# Reading a Helical Binder Against a Bacterial Sorting Domain

## The starting design and how it sits

Our target was the T9SS type A sorting domain-containing protein from *Myroides* sp. WP-1, or possibly one domain of it.

Target sequence: MCLAYDLSGNYIGLKNCDAPLSSRSFAMDQFEADSDEEPTRELTLEEMKDFIKVYPNPTDGIFNVVFEEEIHGKIYKVEVFNPNGGLIRSKDLLPGESSTTFNISGYPVGIYILKFTLYTSDFININLIKK

The binder was a minibinder of 82 residues, built mostly from three helices.

Starting design: DEEVREFLQSYANRLREIIEKEDDLEKMARKMLELFKKYNSLINKIAPNDPELRKKMRKIMFKKTMKYYRLYKRLKAEEAAQ

Folding the sequences together gives this model.
């Protein structure tokens, strides 16, 4: 609610400031006014790697990638490289996605590299064995 | 410096616009990712000789992205409860 004035500047009552617009605008103004950047615990890349689960490994071709809560939202892209270094799969991860599935059943036996790209532009590699 | 501050404020303003206008969570999240990718591609032009500043800028952008994402989810839940 906010104060309402006529064209001459006289107070005429209360009105819903966001009635013609979405209530989202009002809530966002409150959020931004009240928010400070909170200190966040920083994980090392090695610690983050422990929160990425890839299974089954070895795989017959279908495998899951699951991000545990500690790293939700920190990774925005996953790429799969064949043993020769060629890119064969790439997926963008939306904010809020905590898992994804890949299928490389049509690809040869070998050691593949999963590359996880963070918003900081750092990356984490995990080996995947395709049998 | 002022150019960096304005760049980061512009990013935050664009995030606010996205969550004000989008009604679908997946479409909203895609726009946030695309916004990050766009601004991330420009960081090299803003801070070409300072890798540590570029990393700090990305971290600030990421933190803003997640704060607004979480806010959007709360607002959508509240709207559904009405």
């Amino acid at each position: 609610m906010c104060l309402a004035y006529d064209l001459s500047g006289n107070y005429i009552g209360l009105k819903n400031c966001d009635a013609p617009l979405s209530s989202r605008s009002f809530a966002m103004d409150q959020f931004e006014a009240d928010s400070d950047e909170e200190p966040t615990r920083e994980l090392t890349l090695e610690e983050m790697k422990d929160f990425i689960k890839v299974y089954p490994n070895p795989t017959d071709g279908i495998f899951n990638v699951v991000f545990e809560e500690e790293i939700h939202g920190k990774i925005y892209k996953v790429e799969v490289f064949n043993p020769n270094g060629g890119l064969i799969r790439s997926k963008d991860l939306l904010p809020g996605e905590s898992s994804t599935t890949f299928n490389i059943s049509g690809y040869p036996v070998g050691i593949y590299i999963l590359k996880f790209t963070l918003y900081t532009s750092d990356f984490i590699n995990i080996n995947l064995i395709k049998k | 410096d002022e150019e960096v501050r304005e760049f980061l404020q512009s990013y935050a303003n664009r995030l606010r616009e996205i969550i004000e206008k989008e009604d679908d969570l997946e479409k909203m999240a895609r726009k946030m990712l695309e916004l990050f990718k766009k601004y991330n591609s420009l960081i090299n032009k803003i801070a070409p000789n300072d890798p540590e500043l570029r990393k700090k800028m990305r971290k600030i952008m990421f933190k803003k992205t997640m704060k607004y994402y979480r806010l959007y989810k709360r607002l959508k839940a509240e709207e559904a409860a009405q």

The design sat across three neighbouring regions. Helix 1 lay along the target's helical stretch from S23 to E32, where the binder's R16 reached the backbone of S25, packed on M28 and paired with the acids D29 and E32. Helix 2 faced the strands and loop around Y76, D92 and L94, with L33 and F36 supplying greasy contact and K37 a salt bridge to D92. Helix 3 ran the length of the site, from D122 and S121, past G73 and P95, to F31 and R24.

Every structure here was modelled and every effect on binding computed from those models; none has been tested at the bench. Each variant was compared with the incumbent, the best design up to that point.

## The S121 edge, the S25 turn and the D92 strand

The first variant was R58->K. In helix 3, R58 packed on the target's T120 and S121 and hydrogen-bonded to S121. The modelled interaction was essentially unchanged, and the incumbent stayed. K58 kept the hydrogen bond and the T120 contact, probably because lysine is also long and positively charged.

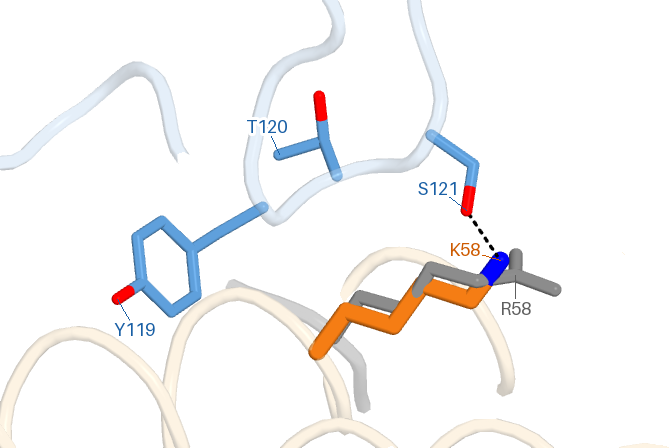
R58->K, with the old side chain in gray, the new one in orange and the target's Y119, T120 and S121 in blue. In every panel, a dashed line is a polar contact in that particular model; the discussion ignores those that don't recur across predictions.

Next came R16->P + D23->Y. R16 held S25, M28, D29 and E32 on the target; D23, in the loop after helix 1, formed a salt bridge with the target's R24. The modelled interaction became far weaker, so neither replacement was kept. Both new residues lacked steady contacts, the pose shifted, and I19 let go of R24 and M28. Proline tends to disrupt helices and both charges were lost, but the pair can't be separated.

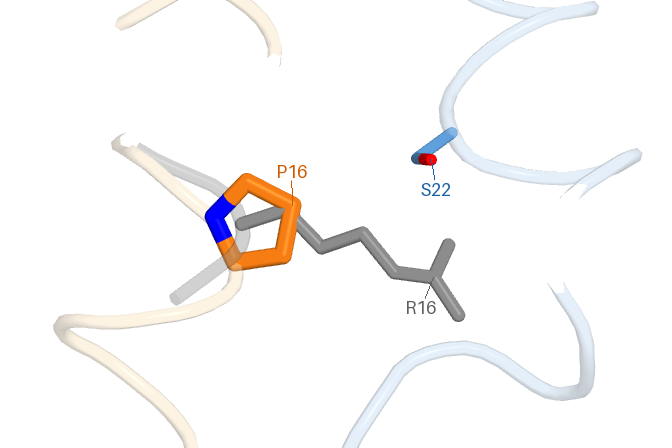
R16->P near the target's S22, with the old binder laid onto the new pose.

The third variant was R30->F. R30, in helix 2, packed on the target's L94. With phenylalanine there, the modelled interaction got weaker, and the incumbent held. F30 still packed on L94, but the neighbouring A29 lost its own contact with that residue. Perhaps the bulky ring got in its neighbour's way; the contacts suggest no more than that.

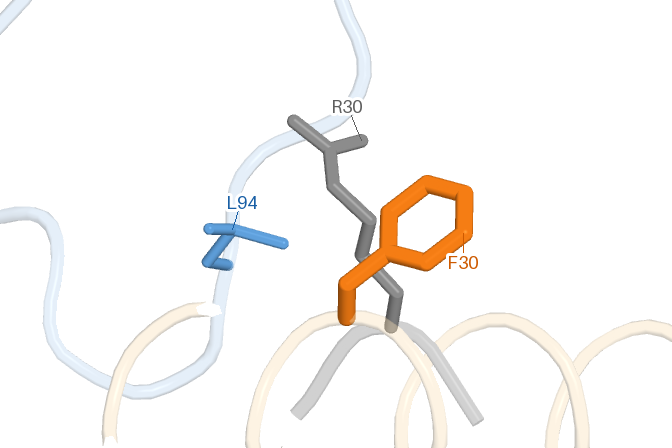
R30->F beside the target's L94.

Then K37->R + R58->S. K37 bridged to the target's D92 from helix 2, while R58 held T120 and S121. The modelled interaction fell far below the incumbent's, which remained in place. The model gave no trustworthy placement for this variant, so its contacts can't explain the drop. Arginine keeps the charge at 37 and serine shortens the reach at 58, but blame can't be assigned to either.

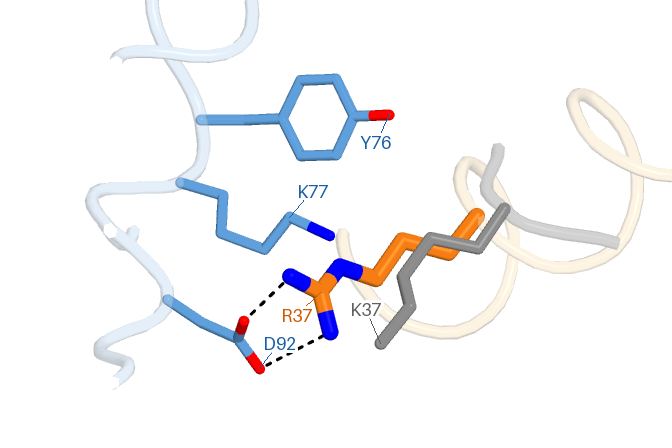
K37->R with the target's Y76, K77 and D92.

R58 came up again in R58->Q + K76->R. Here K76, near the end of helix 3, sat close to the target's R24, like charge facing like. The modelled interaction held level, and the incumbent stayed. Q58 kept the T120 packing and the S121 hydrogen bond, as a polar side chain of fair length plausibly can. R76 left the like-charge pairing as it was.

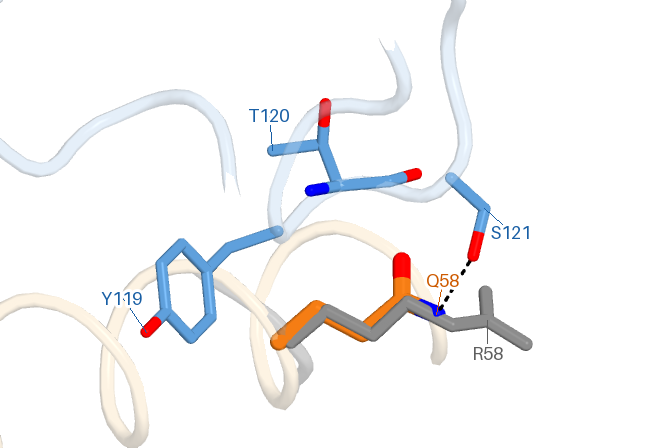
R58->Q with the target's Y119, T120 and S121.

## Helix 3 over M28, F31 and P95

The next variant was K63->Y + L71->V. K63 only grazed the target's E37 and T40, whereas L71 packed on M28 and F31. The modelled interaction was much the same, so the incumbent was retained. V71 still covered M28 and F31, probably because valine is also hydrophobic. Y63 made only glancing contact, now with P39 and E42.

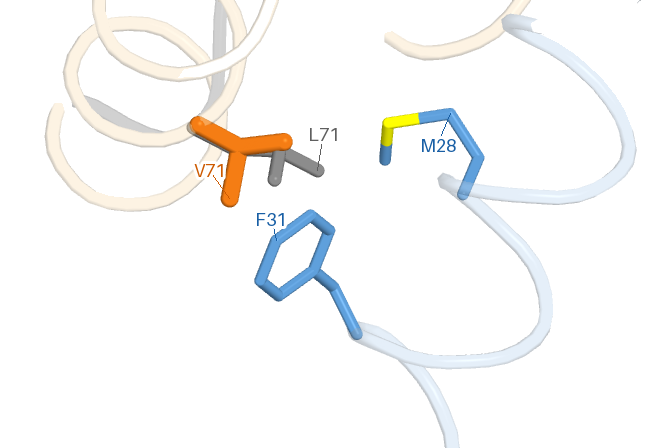
L71->V against the target's M28 and F31.

I19->V + T65->I followed. In helix 1, I19 hydrogen-bonded through its backbone to the target's R24 and packed on M28; T65, in helix 3, had no steady contact. The modelled interaction got stronger, and both replacements were carried forward. V19 kept both of its contacts, while I65 now packed on P95. That added hydrophobic contact is a likely contributor, though the pair wasn't split. Not everything improved: K55 lost its salt bridge with D122.

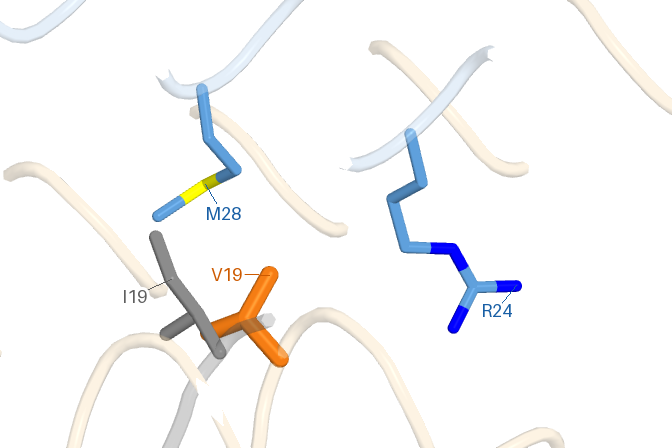
I19->V with the target's R24 and M28.

On this new incumbent came K67->R. K67 packed on the target's F31 from helix 3. The modelled interaction scarcely moved, leaving the incumbent in place. R67 packed on F31 too, as another long, positively charged side chain might be expected to.

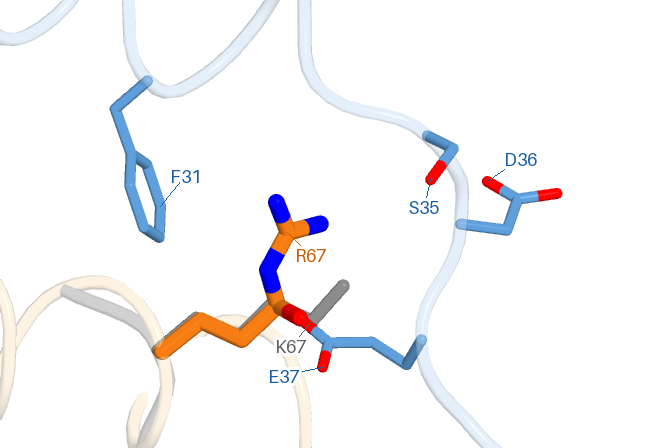
K67->R with the target's F31, S35, D36 and E37.

R16 returned in R16->Y + L75->Y. R16 still held S25, M28 and D29, while L75 packed on the target's R24 and A27. The modelled interaction weakened, and the incumbent stayed. Neither tyrosine found a steady contact. The pose shifted and V19 lost its hold on R24 and M28, despite new contacts with P95 and Y76 elsewhere. Losing the positive charge at 16 may have hurt, but the change at 75 is tangled up with it.

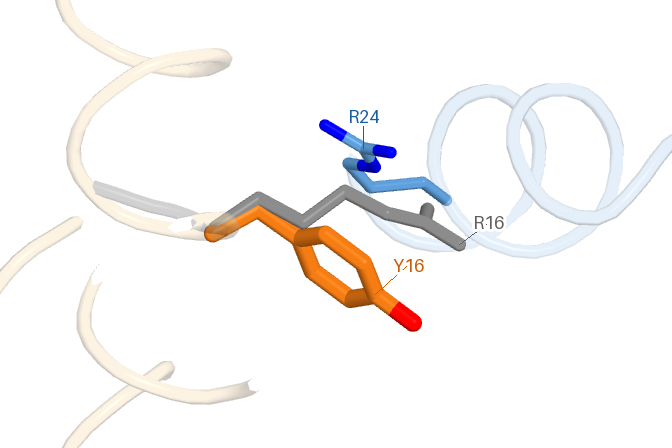
R16->Y near the target's R24, with the old binder laid onto the new pose.

K63->R was tried alone. In this incumbent, K63 had no steady contact with the target. The modelled interaction was practically level, and the incumbent was kept. R63 came near E38 and E42 only loosely; opposite charge without firm contact seems to have added little.

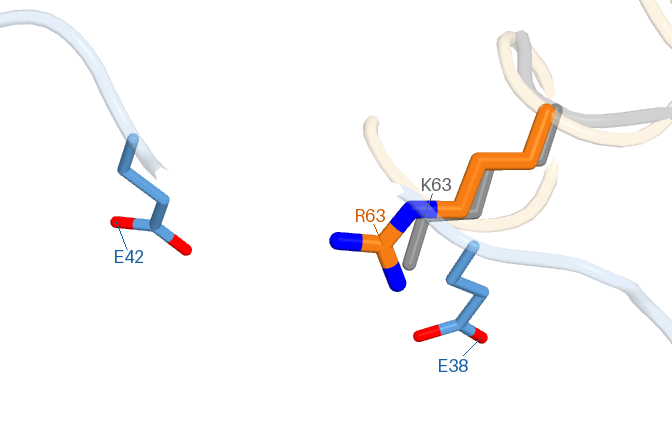
K63->R with the target's E38 and E42.

Next was K64->R + Y69->M. K64 had no steady contact; Y69 packed on the target's P95 and G96 and hydrogen-bonded to the backbone of P95. The modelled interaction showed no real change, so the incumbent stood. M69 kept only the P95 packing, and R64 remained without contact. Methionine is hydrophobic enough to cover a proline, which may have softened the loss.

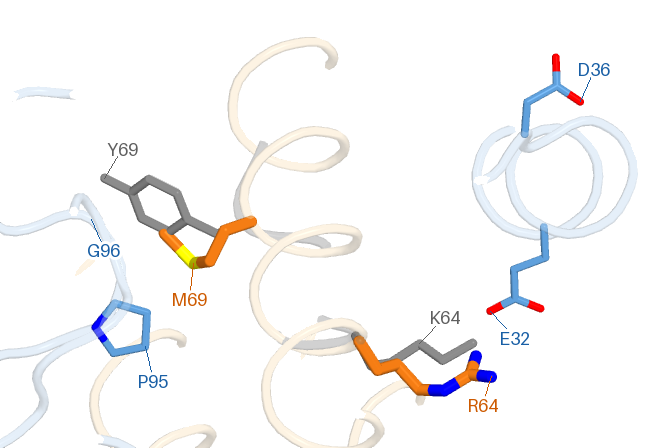
Y69->M and K64->R with the target's E32, D36, P95 and G96.

## From the G73 loop to the acidic rim

F62->Q was a single replacement in the middle of helix 3. F62 packed on the target's G73, K74 and Y119. The modelled interaction became far stronger, and Q62 joined the incumbent. It hydrogen-bonded to the backbone of G73 while still packing on G73 and Y119, giving up only K74. A polar side chain that can do both probably suits this loop better than a purely greasy ring. K55 also regained its salt bridge with D122.

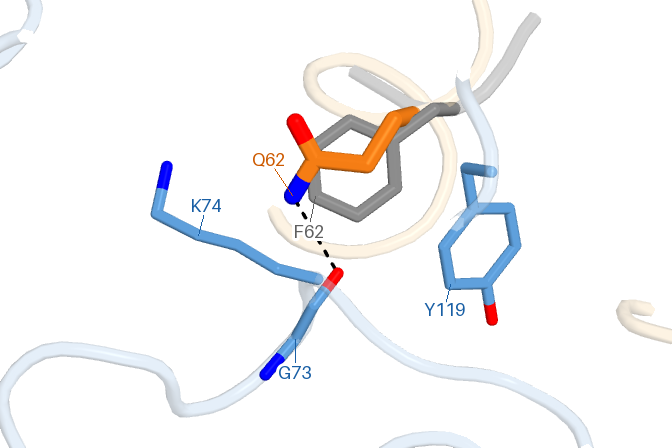
F62->Q with the target's G73, K74 and Y119.

One turn along helix 3, M66->V changed a residue packed on the target's G73 and P95. The modelled interaction was nearly identical, and the incumbent stayed. V66 kept G73 but lost P95, a plausible result of its smaller size, while A29 picked up a contact with P95.

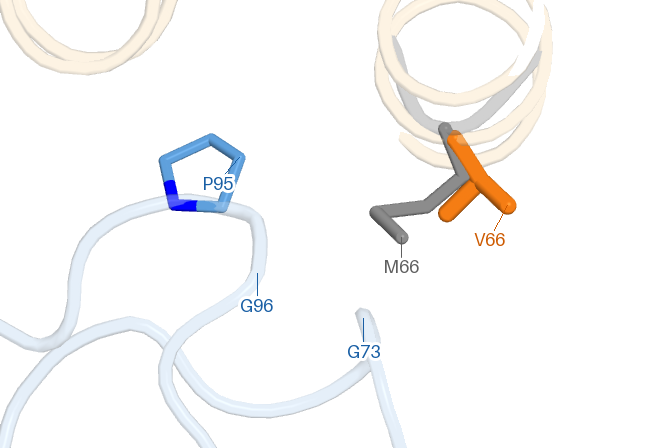
M66->V with the target's G73, P95 and G96.

Y69->F + Y72->H came next. Y69 packed on P95 and G96; Y72 merely brushed the target's R24. The modelled interaction stayed about even, with no change of incumbent. F69 held P95 and G96, consistent with the aromatic ring doing the work there, and H72 touched R24 no more firmly than before.

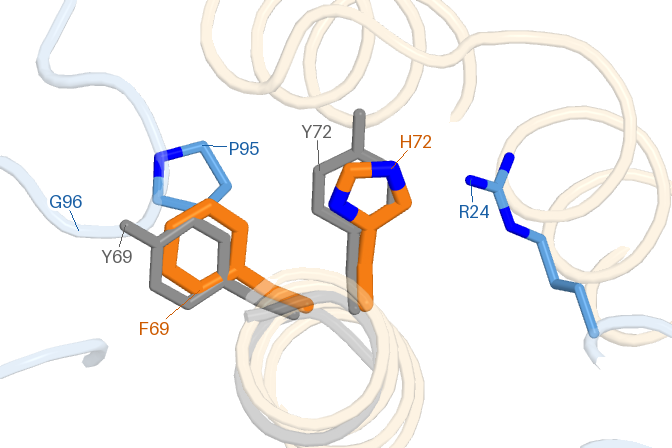
Y69->F and Y72->H with the target's R24, P95 and G96.

In K55->T + L75->V, K55 bridged to the target's D122 and L75 packed on R24. The modelled interaction was again comparable, and the incumbent was unmoved. T55, uncharged, lost the salt bridge; V75 packed on R24, M28 and F31. Those gains may have offset the loss, though the pair can't show it.

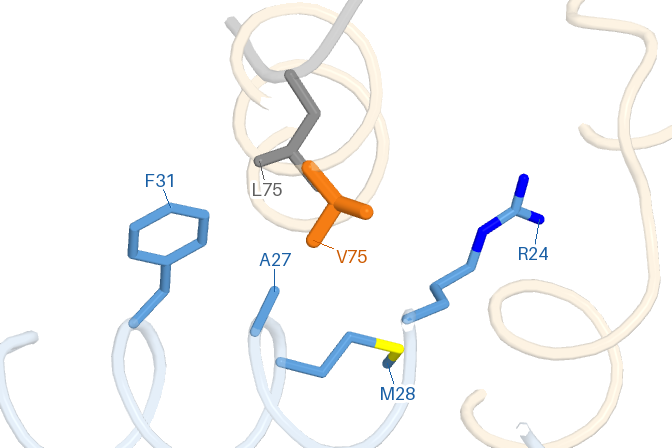
L75->V with the target's R24, A27, M28 and F31.

K67->R was then repeated on the newer incumbent, where K67 again packed on F31. The modelled interaction barely differed, and lysine stayed. R67 packed on F31 and D36 and formed a salt bridge with D36, as opposite charges allow. Why these extra contacts brought no gain, the model doesn't say.

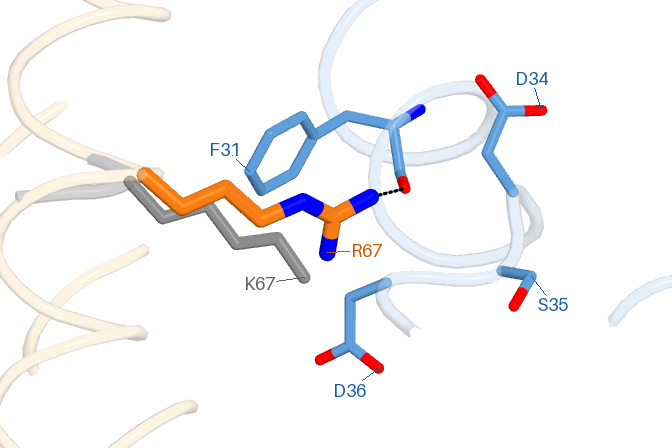
K67->R with the target's F31, D34, S35 and D36.

M28->L + K59->L paired the binder's own M28, which had no steady target contact, with K59, which bridged to the target's E42 and packed on T120. The modelled interaction was roughly equal, so nothing was carried forward. L59 kept T120 but, having no charge, lost the salt bridge. That bridge may be worth little, with the caveat that two residues changed.

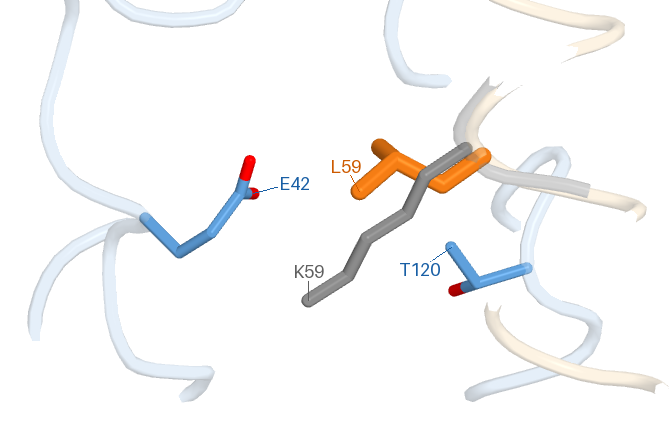
K59->L with the target's E42 and T120.

With K63->H + Y72->F, K63 began without steady contact and Y72 grazed R24. The modelled interaction was on a par with the incumbent's, which stayed. H63 just reached D36 and F72 still only skimmed R24, so neither replacement built a firm new contact.

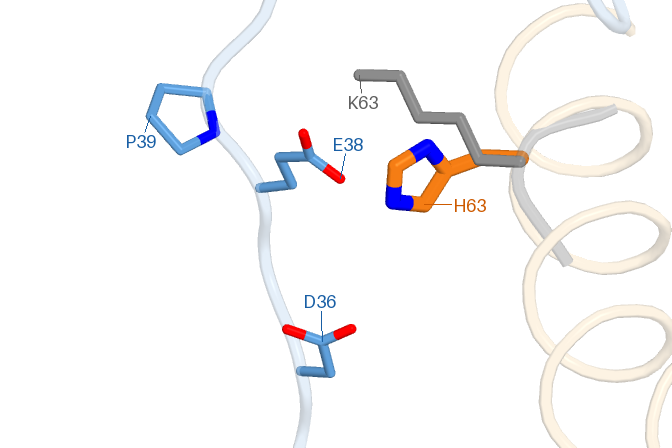
K63->H with the target's D36, E38 and P39.

## The whole interface and what this target wants

The best design was therefore the start plus I19->V, T65->I and F62->Q, with a modelled interaction far stronger than the original's.

Final design: DEEVREFLQSYANRLREIVEKEDDLEKMARKMLELFKKYNSLINKIAPNDPELRKKMRKIMQKKIMKYYRLYKRLKAEEAAQ

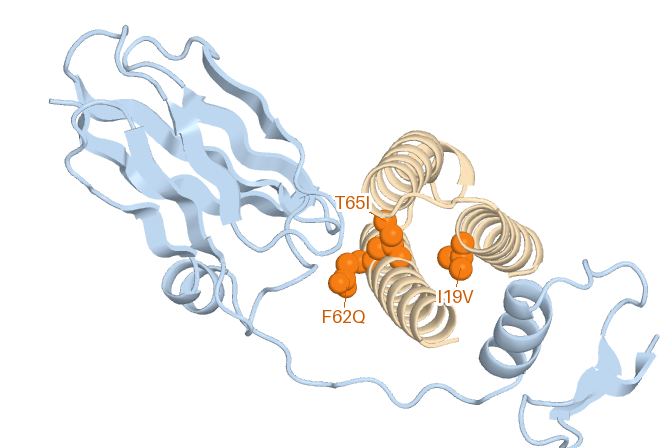
The whole final complex, target in pale blue and binder in pale orange, with the side chains that differ from the start as orange spheres.

The clearest lesson is at position 62. Facing the target's G73 and Y119, the predictions favor a polar side chain that can both hydrogen-bond and pack, over a plain aromatic one. Position 30, beside L94, is the other clean case: arginine was preferred to phenylalanine.

At position 16, a long, positive side chain suits S25, M28 and the acids D29 and E32. Both variants that removed it were predicted to be weaker, though each carried a second replacement. Proline or tyrosine there is best avoided. Near P95, a hydrophobic residue at 65 looks useful, but its benefit was seen only together with valine at 19.

Other positions seem more forgiving. At 58, lysine or glutamine could stand in for arginine by keeping the S121 hydrogen bond; serine appeared only in a poor pair. Position 67 accepted either long, positive side chain over F31. Positions 66, 69 and 71 tolerated other hydrophobic residues, the last two in paired variants. Position 63, at the rim, changed little whatever it carried.

L33 and F36 pack on the target's Y76 and Y119 and look important, but neither was varied. For this target, the predictions favor keeping the charged grip around S25 and the hydrophobic cover over M28, F31 and P95, and meeting the G73 loop with a side chain that can hydrogen-bond as well as pack.